The binder covers an acidic, exposed β-strand of a CGGC domain-containing protein from a Thorarchaeota archaeon, together with the helices and loops beside it. It is a nanobody, and its residues, like the target's, are numbered sequentially along the chain. All structures and binding effects described here come from computation rather than experiment.

Target sequence: MVCAVEAVPYEKIKVQFKKGERISIVTCNTCTRSQEAGGAKLMEEIAGLLVNDVGVDVVEEIVLTTGCNADYYDHANPTAEVDKILCLGCWAGWTVIKNKFPNIPVVAGVRTLGVPAQSDMLKVVAPEGVEL

Starting nanobody: QVQLQESGGGLVQAGGSLRLSCAASGITNTYRTWAWYRQTPGKQRERIAIITNGGTINYVDSVKGRFTISRDDAKNTMYLQMNSLIPEDTAVYYCNLETRTEYYDVYFWGRGTQVTVSS

In silico complex, binder last:
């Protein structure tokens, strides 16, 4: 099942971070990569912009094969010693991260538009706590 | 978790040398691709040297012949020997480590070490 997604504009991501914050960035190598709303290249670009424009410390950048599968985090946990996590995965991936790290704010850098089924779109509801 | 610690930065006269080190702790797998990046204020980070898991080394043209990347797998440490330094080499130098499994790629970053080259 592949979510339809779009990137959150960088300016809306940028304002959610502050100088000196230590952050992890997590992306999904499936839905968001294939739709140019995530993936390693865009993640590196956004990380560089946040370092330059805001002055954050990006401590790790994680590309998961499937970011909505909680079991994958057993193999490469984002460090709990960060101030915030930027999720460049769909809202299902955001929810997995939030459930694993309930005490760390998770910024959604991708909007989930729905789940396409041929000519139809199954609608989704933004998770509680996602800034629209 | 993996942590990277850069060392060896500082102030040096033009024409001088520095050796940067990056020590990694917490590594649990064998795939390691190491890189050095640098950043000057107002510019994007630039990858200047890379040594891949397979041992292939590449440099950007501006440092070729002056900088040498190396690693010591037993110590989980990467090095950058910087010779014939010029003022344009002044930057914050960042260590980067890629680890990989069938489930993920993770790119770890150090906090950076300042290198200042005075004329």
């Amino acid at each position: 099942m592949v979510c339809a997604v779009e990137a959150v504009p960088y300016e809306k991501i940028k304002v959610q971070f502050k100088k000196g914050e230590r952050i992890s960035i997590v992306t999904c190598n499936t839905c968001t990569r294939s739709q140019e709303a995530g993936g390693a290249k865009l993640m590196e670009e956004i990380a560089g912009l946040l370092v330059n424009d805001v002055g954050v410390d990006v401590v790790e950048e994680i590309v998961l094969t499937t970011g909505c599968n909680a079991d994958y985090y057993d193999h490469a946990n984002p460090t709990a010693e960060v101030d915030k996590i930027l999720c460049l995965g769909c809202w299902a991936g955001w929810t997995v991260i939030k459930n694993k790290f309930p005490n760390i704010p998770v910024v959604a850098g991708v909007r989930t538009l729905g789940v396409p089924a041929q000519s139809d779109m199954l609608k989704v509801v933004a998770p509680e706590g996602v800034e629209l | 978790q993996v942590q990277l610690q850069e060392s060896g930065g500082g102030l040096v006269q033009a024409g001088g040398s520095l050796r940067l080190s990056c020590a990694a702790s917490g590594i649990t797998n064998t795939y390691r691709t190491w890189a050095w990046y640098r950043q000057t204020p107002g510019k994007q980070r630039e990858r200047i040297a890379i040594i891949t898991n397979g041992g292939t080394i590449n440099y950007v043209d501006s440092v070729k012949g002056r900088f040498t990347i190396s690693r010591d797998d037993a110590k989980n440490t990467m090095y950058l020997q910087m010779n014939s330094l010029i003022p344009e080499d002044t930057a914050v130098y960042y260590c980067n480590l890629e680890t990989r499994t069938e489930y993920y790629d993770v790119y770890f970053w150090g906090r950076g070490t300042q290198v200042t080259v005075s004329s």

Initially, the binder's CDR3 and the framework just beyond it run alongside the target strand, with binder Tyr103, Asp105, Tyr107 and Trp109 pairing backbone to backbone with target Thr65, Val63, Glu61 and Val59, respectively. Every change is made in the binder, on the best design so far, called the reference.

## Design 1: Tyr103Trp and Phe108Tyr

Versus the reference, here the starting nanobody, Tyr103Trp with Phe108Tyr is predicted to bind about equally well. Trp103 keeps the backbone hydrogen bonds to target Thr65 and rests against Tyr72 and His75, while Tyr108 still lies against target Glu60. These aromatic exchanges add no interaction and are not retained.

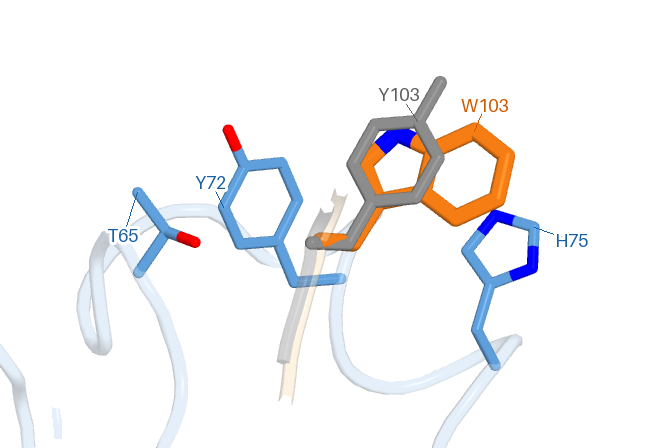
Tyr103Trp near target Thr65, Tyr72 and His75, with the old side chain gray, the new one orange and target residues blue. Here and below, any dashes link polar atoms that lie close in one sampled model; the text counts only contacts that most of the models share.

## Design 2: Val106Lys and Tyr107Phe

Val106Lys with Tyr107Phe is best described as neutral for predicted binding. Lys106 keeps valine's contact with target Ile62, forms a salt bridge with Glu60 and hydrogen-bonds to the backbone of Ala76 and Asn77. Phe107 still pairs with target Glu61 and also meets Met43. Losses may offset these gains: binder Arg45 gives up its salt bridge to Glu61, and binder Gln1 and Phe108 leave Thr79 and Glu60. The reference stands.

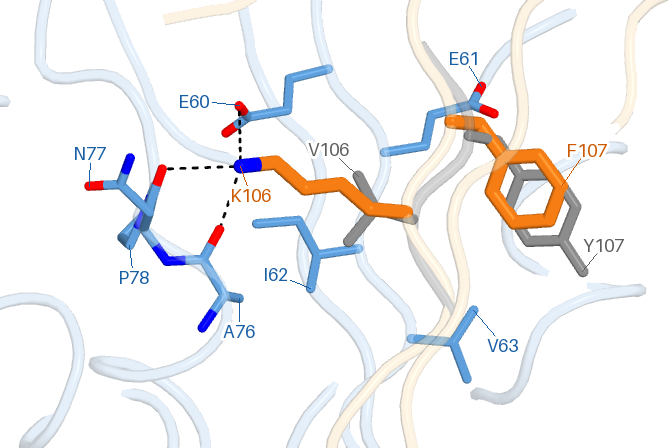
Val106Lys and Tyr107Phe with target Glu60, Glu61, Ile62, Ala76 and Asn77.

## Design 3: Phe108Pro

Computed for Phe108Pro: weaker binding to the target. Phenylalanine lies against target Glu60, but the proline variant yields no reliable bound structure. Proline lacks an amide hydrogen and constrains the backbone, so it plausibly distorts the pairing strand. It is discarded.

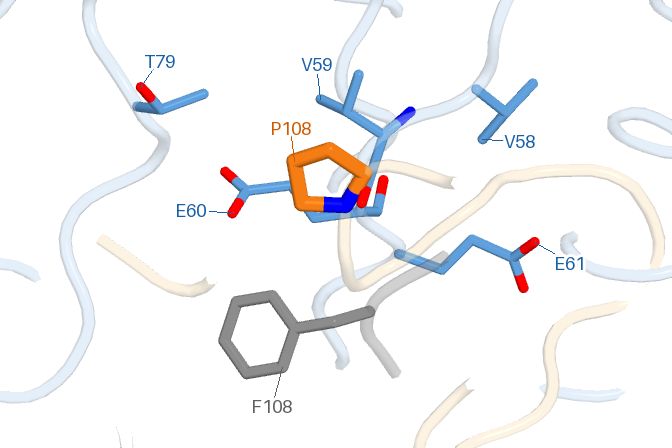
Phe108Pro, laid onto the earlier design's pose, near target Val59, Glu60 and Glu61.

## Design 4: Tyr103Leu and Asp105Leu

All told, the Tyr103Leu and Asp105Leu variant is expected to bind much as the reference does. Leu103 keeps target Tyr72 but loses His75, and Leu105 adds nonpolar contact with target Val63. Both preserve their backbone hydrogen bonds, which may explain the tolerance. Neither is kept.

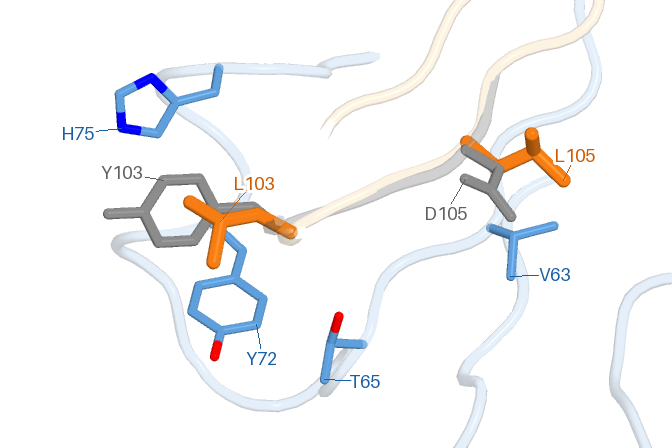
Tyr103Leu and Asp105Leu with target Val63, Thr65, Tyr72 and His75.

## Design 5: Glu102Leu and Tyr103Gln

Modelled engagement of the target by the Glu102Leu and Tyr103Gln variant wanes. In the reference, both positions hydrogen-bond through their backbone to target Thr65; the variant cannot be placed with confidence. Polar glutamine may cover target Tyr72 less well than an aromatic ring or leucine, but its effect is inseparable from that of Leu102. The pair is dropped.

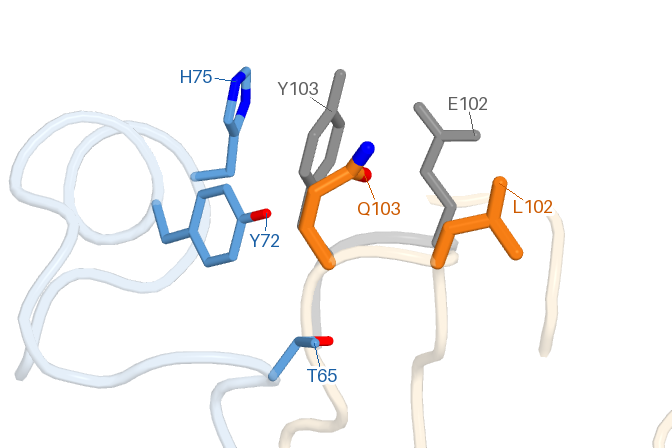
Glu102Leu and Tyr103Gln near target Thr65, Tyr72 and His75.

## Design 6: Glu102Met and Val106Lys

Versus the reference, Glu102Met with Val106Lys binds about equally well in the prediction. Met102 preserves the backbone bond to target Thr65, which needs no acidic side chain. Lys106 again reaches target Glu60, Ala76 and Asn77, while binder Arg45, Phe108 and Trp109 lose their links to Glu61, Glu60 and the Val59 backbone, respectively. The reference is unchanged.

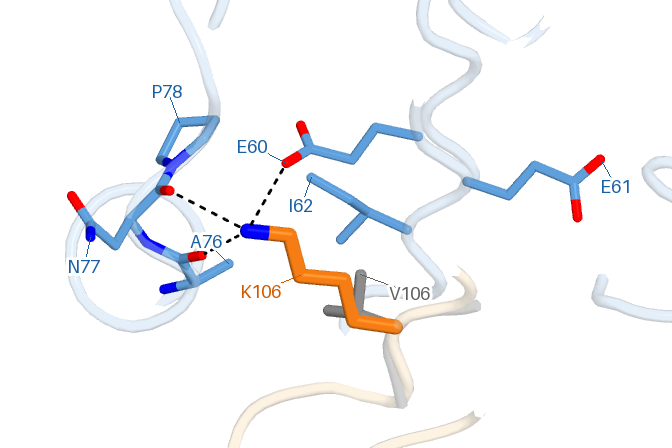
Val106Lys with target Glu60, Ile62, Ala76 and Asn77.

## Design 7: Val106Lys

Val106Lys alone counts as neutral for predicted binding. The Glu60 salt bridge and the bonds to the target backbone recur, and binder Tyr107 gains target Met43. The Arg45–Glu61 and Phe108–Glu60 contacts again disappear, tying those losses to the lysine itself. It apparently trades one set of interactions for another and is not adopted.

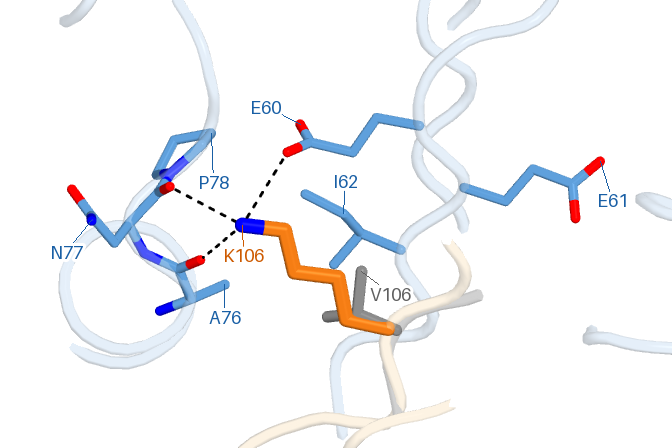
Val106Lys alone, beside target Glu60, Ile62, Ala76 and Asn77.

## Design 8: Asn29Ser

Computed for Asn29Ser: essentially unaltered binding. Neither side chain at this CDR1 position makes lasting contact with the target, consistent with the lack of effect. Asn29 stays.

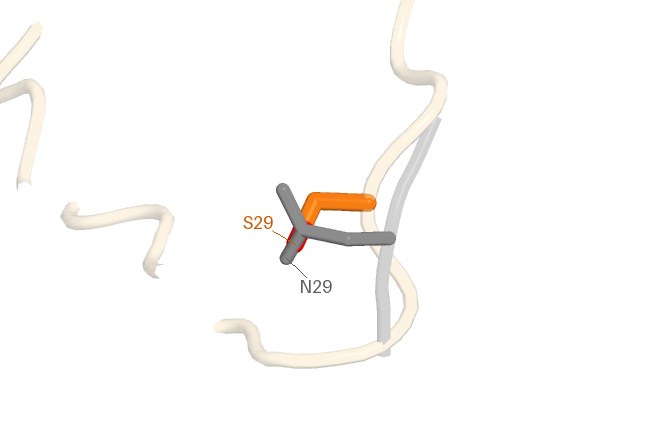
Asn29Ser, with no target residue close enough to be drawn.

## Design 9: Tyr104Ala

All told, the Tyr104Ala variant is predicted to bind the target far more strongly. Tyrosine contacts target Leu64, His75 and Ala76, whereas alanine keeps only Leu64; binder Phe108 also eases away from Glu60. A large gain with less contact suggests that the ring crowds the space between the target's strand and helix, and that a methyl group lets CDR3 settle more comfortably. This design becomes the reference.

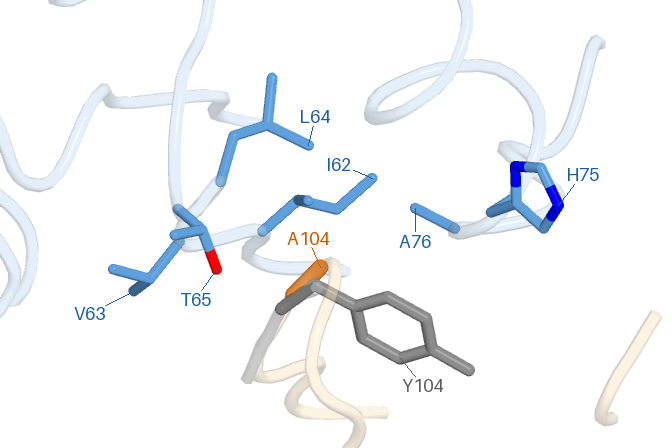
Tyr104Ala with target Leu64, His75 and Ala76.

## Design 10: Val106Ile

Predicted engagement of the target by the Val106Ile variant declines. Isoleucine keeps target Ile62 and extends to Ala76. Binder Thr101 and Phe108 gain contact with His75 and Glu60, but binder Glu102 loses its backbone bond to Thr65. The extra methyl group may shift the loop unfavorably in this particular background, and Val106 remains.

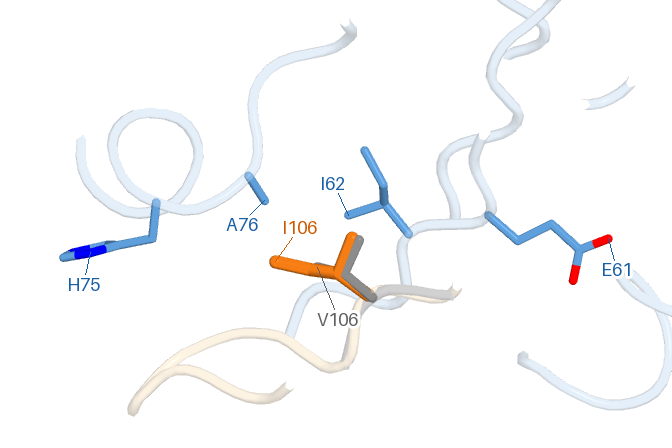
Val106Ile with target Ile62, His75 and Ala76.

## Design 11: Tyr107Arg and Phe108Ile

Versus the reference, Tyr107Arg with Phe108Ile is predicted to bind better. Arg107 keeps the backbone pairing with target Glu61 and replaces tyrosine's ring contact with salt bridges to Glu44 and Glu61. Ile108, like the phenylalanine, only grazes the target. Binder Ala104 and Val106 now reach Ala76 and Gln1 bonds to Asn77, while Trp109 leaves Val58. Charge complementarity is a likely contributor, although neither change is tested alone. Both enter the reference.

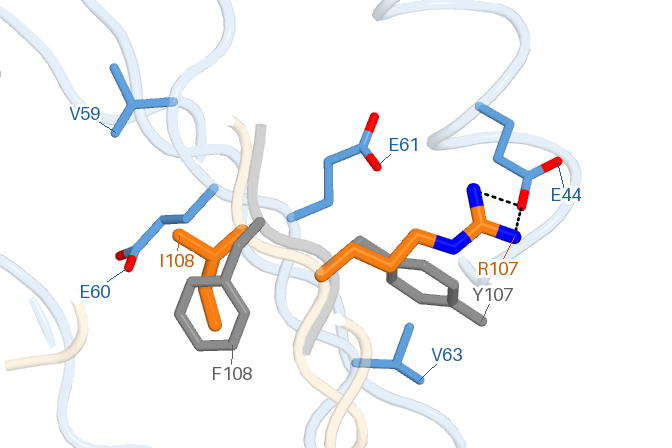
Tyr107Arg and Phe108Ile with target Glu44, Val59, Glu60 and Glu61.

## Design 12: Glu102Trp and Asp105Arg

Glu102Trp with Asp105Arg amounts to a loss for predicted binding. Trp102 forfeits the backbone bond to target Thr65 and merely brushes Thr65 and Tyr72. Arg105 still pairs with target Val63 and adds a salt bridge to Glu44, but binder Arg107 loses its bridge to Glu61 and Ala104 leaves Leu64. The bulky indole, competition between neighboring arginines, or both could be responsible. The pair is rejected.

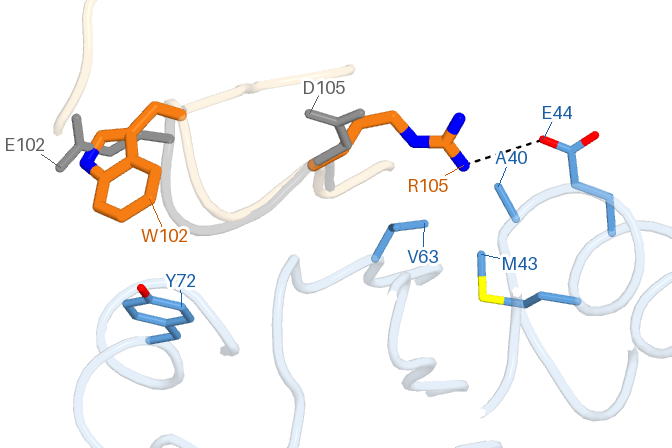
Glu102Trp and Asp105Arg with target Glu44, Val63 and Tyr72.

## Design 13: Ala104Val

Computed for Ala104Val: much weaker binding to the target. Valine keeps target Leu64 and Ala76 and also meets His75, as tyrosine does, while binder Gln1 loses its bond to Asn77. Both larger residues fare far worse than alanine, supporting the inference that this site has very little room. Ala104 is kept.

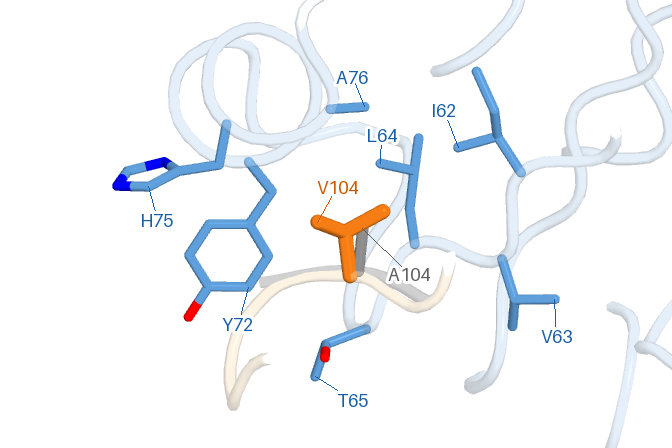
Ala104Val with target Leu64, His75 and Ala76.

## Design 14: Val106Asn

All told, the Val106Asn variant is expected to bind far more weakly. Asparagine touches the same target residues as valine, Ile62 and Ala76, so the contacts alone do not explain the drop. Its amide probably sheds water against this nonpolar patch without gaining a hydrogen bond, whereas lysine's longer chain can reach polar partners beyond it. The change is not retained.

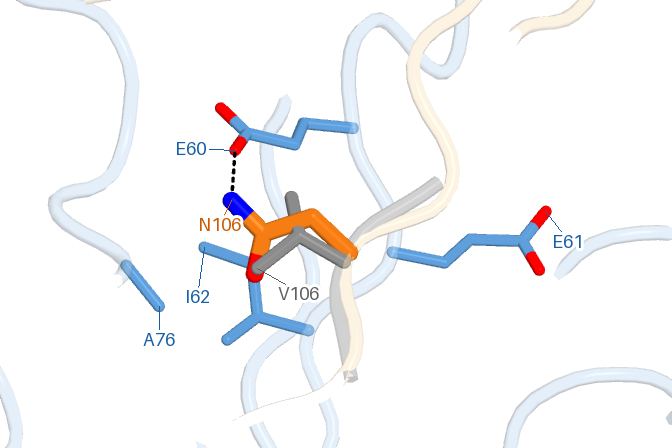
Val106Asn with target Ile62 and Ala76.

## Design 15: Arg107Lys and Ile108Leu

Modelled engagement of the target by the Arg107Lys and Ile108Leu variant persists about unchanged. Lys107 keeps the backbone pairing but lacks arginine's salt bridges to target Glu44 and Glu61. Leu108 skims Val59 and Glu60, and binder Gln1 shifts its hydrogen bond from Asn77 to Thr79. Positive charge near the glutamates may therefore suffice without direct bridges. The reference stands.

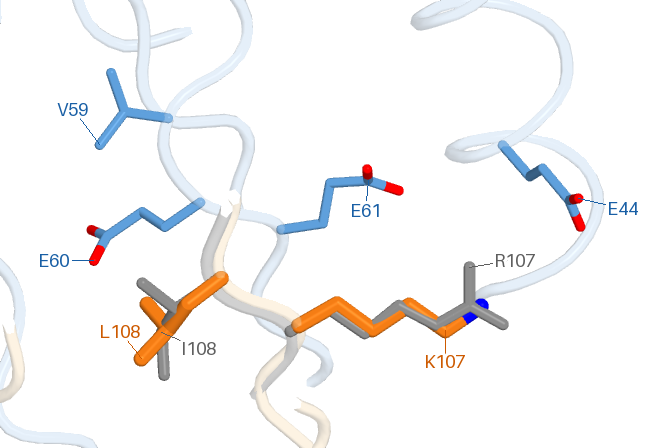
Arg107Lys and Ile108Leu with target Glu44, Val59, Glu60 and Glu61.

## Design 16: Val106Ile and Ile108Arg

Versus the reference, Val106Ile with Ile108Arg is predicted to bind better. Ile106 keeps target Ile62 and Ala76. Where Ile108 makes only glancing contact, Arg108 lies along target Glu60, forms a salt bridge with it and hydrogen-bonds to the backbone of Ala76 and Asn77. These are the partners Lys106 finds, now reached with position 106 still nonpolar. Binder Gln1 and Gly26 gain bonds to Ala80 and Asn77, while Ala104 and Trp109 lose packing against Ala76 and Val59. Arginine is the likelier source of the gain, since Val106Ile alone is unfavorable earlier, but the backgrounds differ. Both changes are kept.

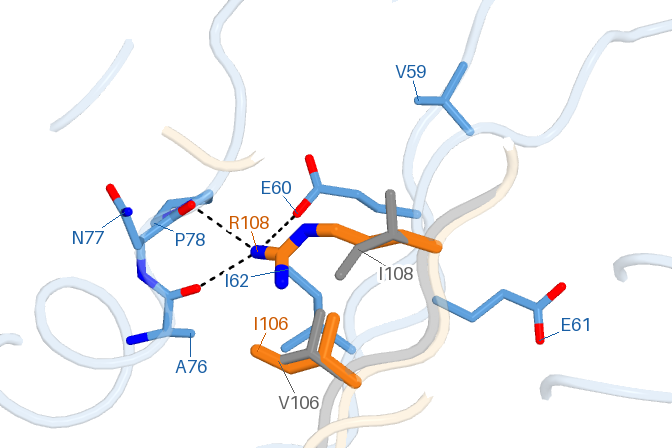
Val106Ile and Ile108Arg with target Glu60, Ile62, Ala76 and Asn77.

## Final design and target preferences

Design 16 is the best overall, carrying Tyr104Ala, Val106Ile, Tyr107Arg and Phe108Arg relative to the start. Its interface is modelled with confidence, and its predicted binding is far stronger than the starting nanobody's.

Final nanobody: QVQLQESGGGLVQAGGSLRLSCAASGITNTYRTWAWYRQTPGKQRERIAIITNGGTINYVDSVKGRFTISRDDAKNTMYLQMNSLIPEDTAVYYCNLETRTEYADIRRWGRGTQVTVSS

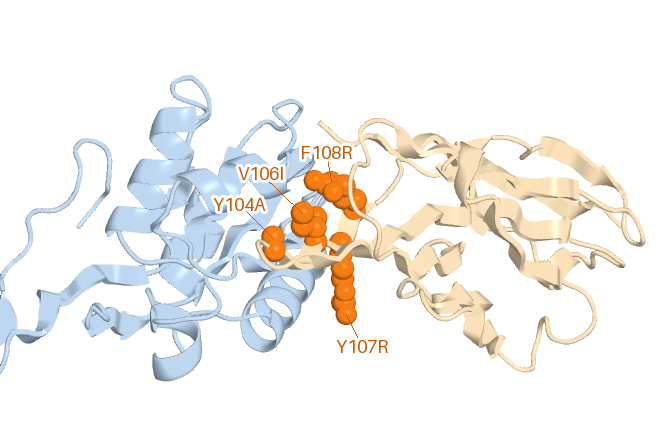
The final complex, with the target pale blue, the binder pale orange and side chains that differ from the start as orange spheres.

The predictions favor a binder strand whose positions 103, 105, 107 and 109 pair with the target backbone from Thr65 to Val59. Along it, they favor an aromatic residue or leucine at 103 against target Tyr72, a small alanine at 104 against Leu64, and valine or, depending on its neighbors, isoleucine at 106 against Ile62 and Ala76. Positive charge appears to suit 107, near target Glu44 and Glu61, and 108, where arginine joins Glu60 to the backbone of Ala76 and Asn77.

They disfavor bulk at 104, asparagine at 106, proline at 108, and the pairs Leu102 with Gln103 and Trp102 with Arg105. Added contacts, salt bridges included, are not expected to help reliably when they displace existing ones.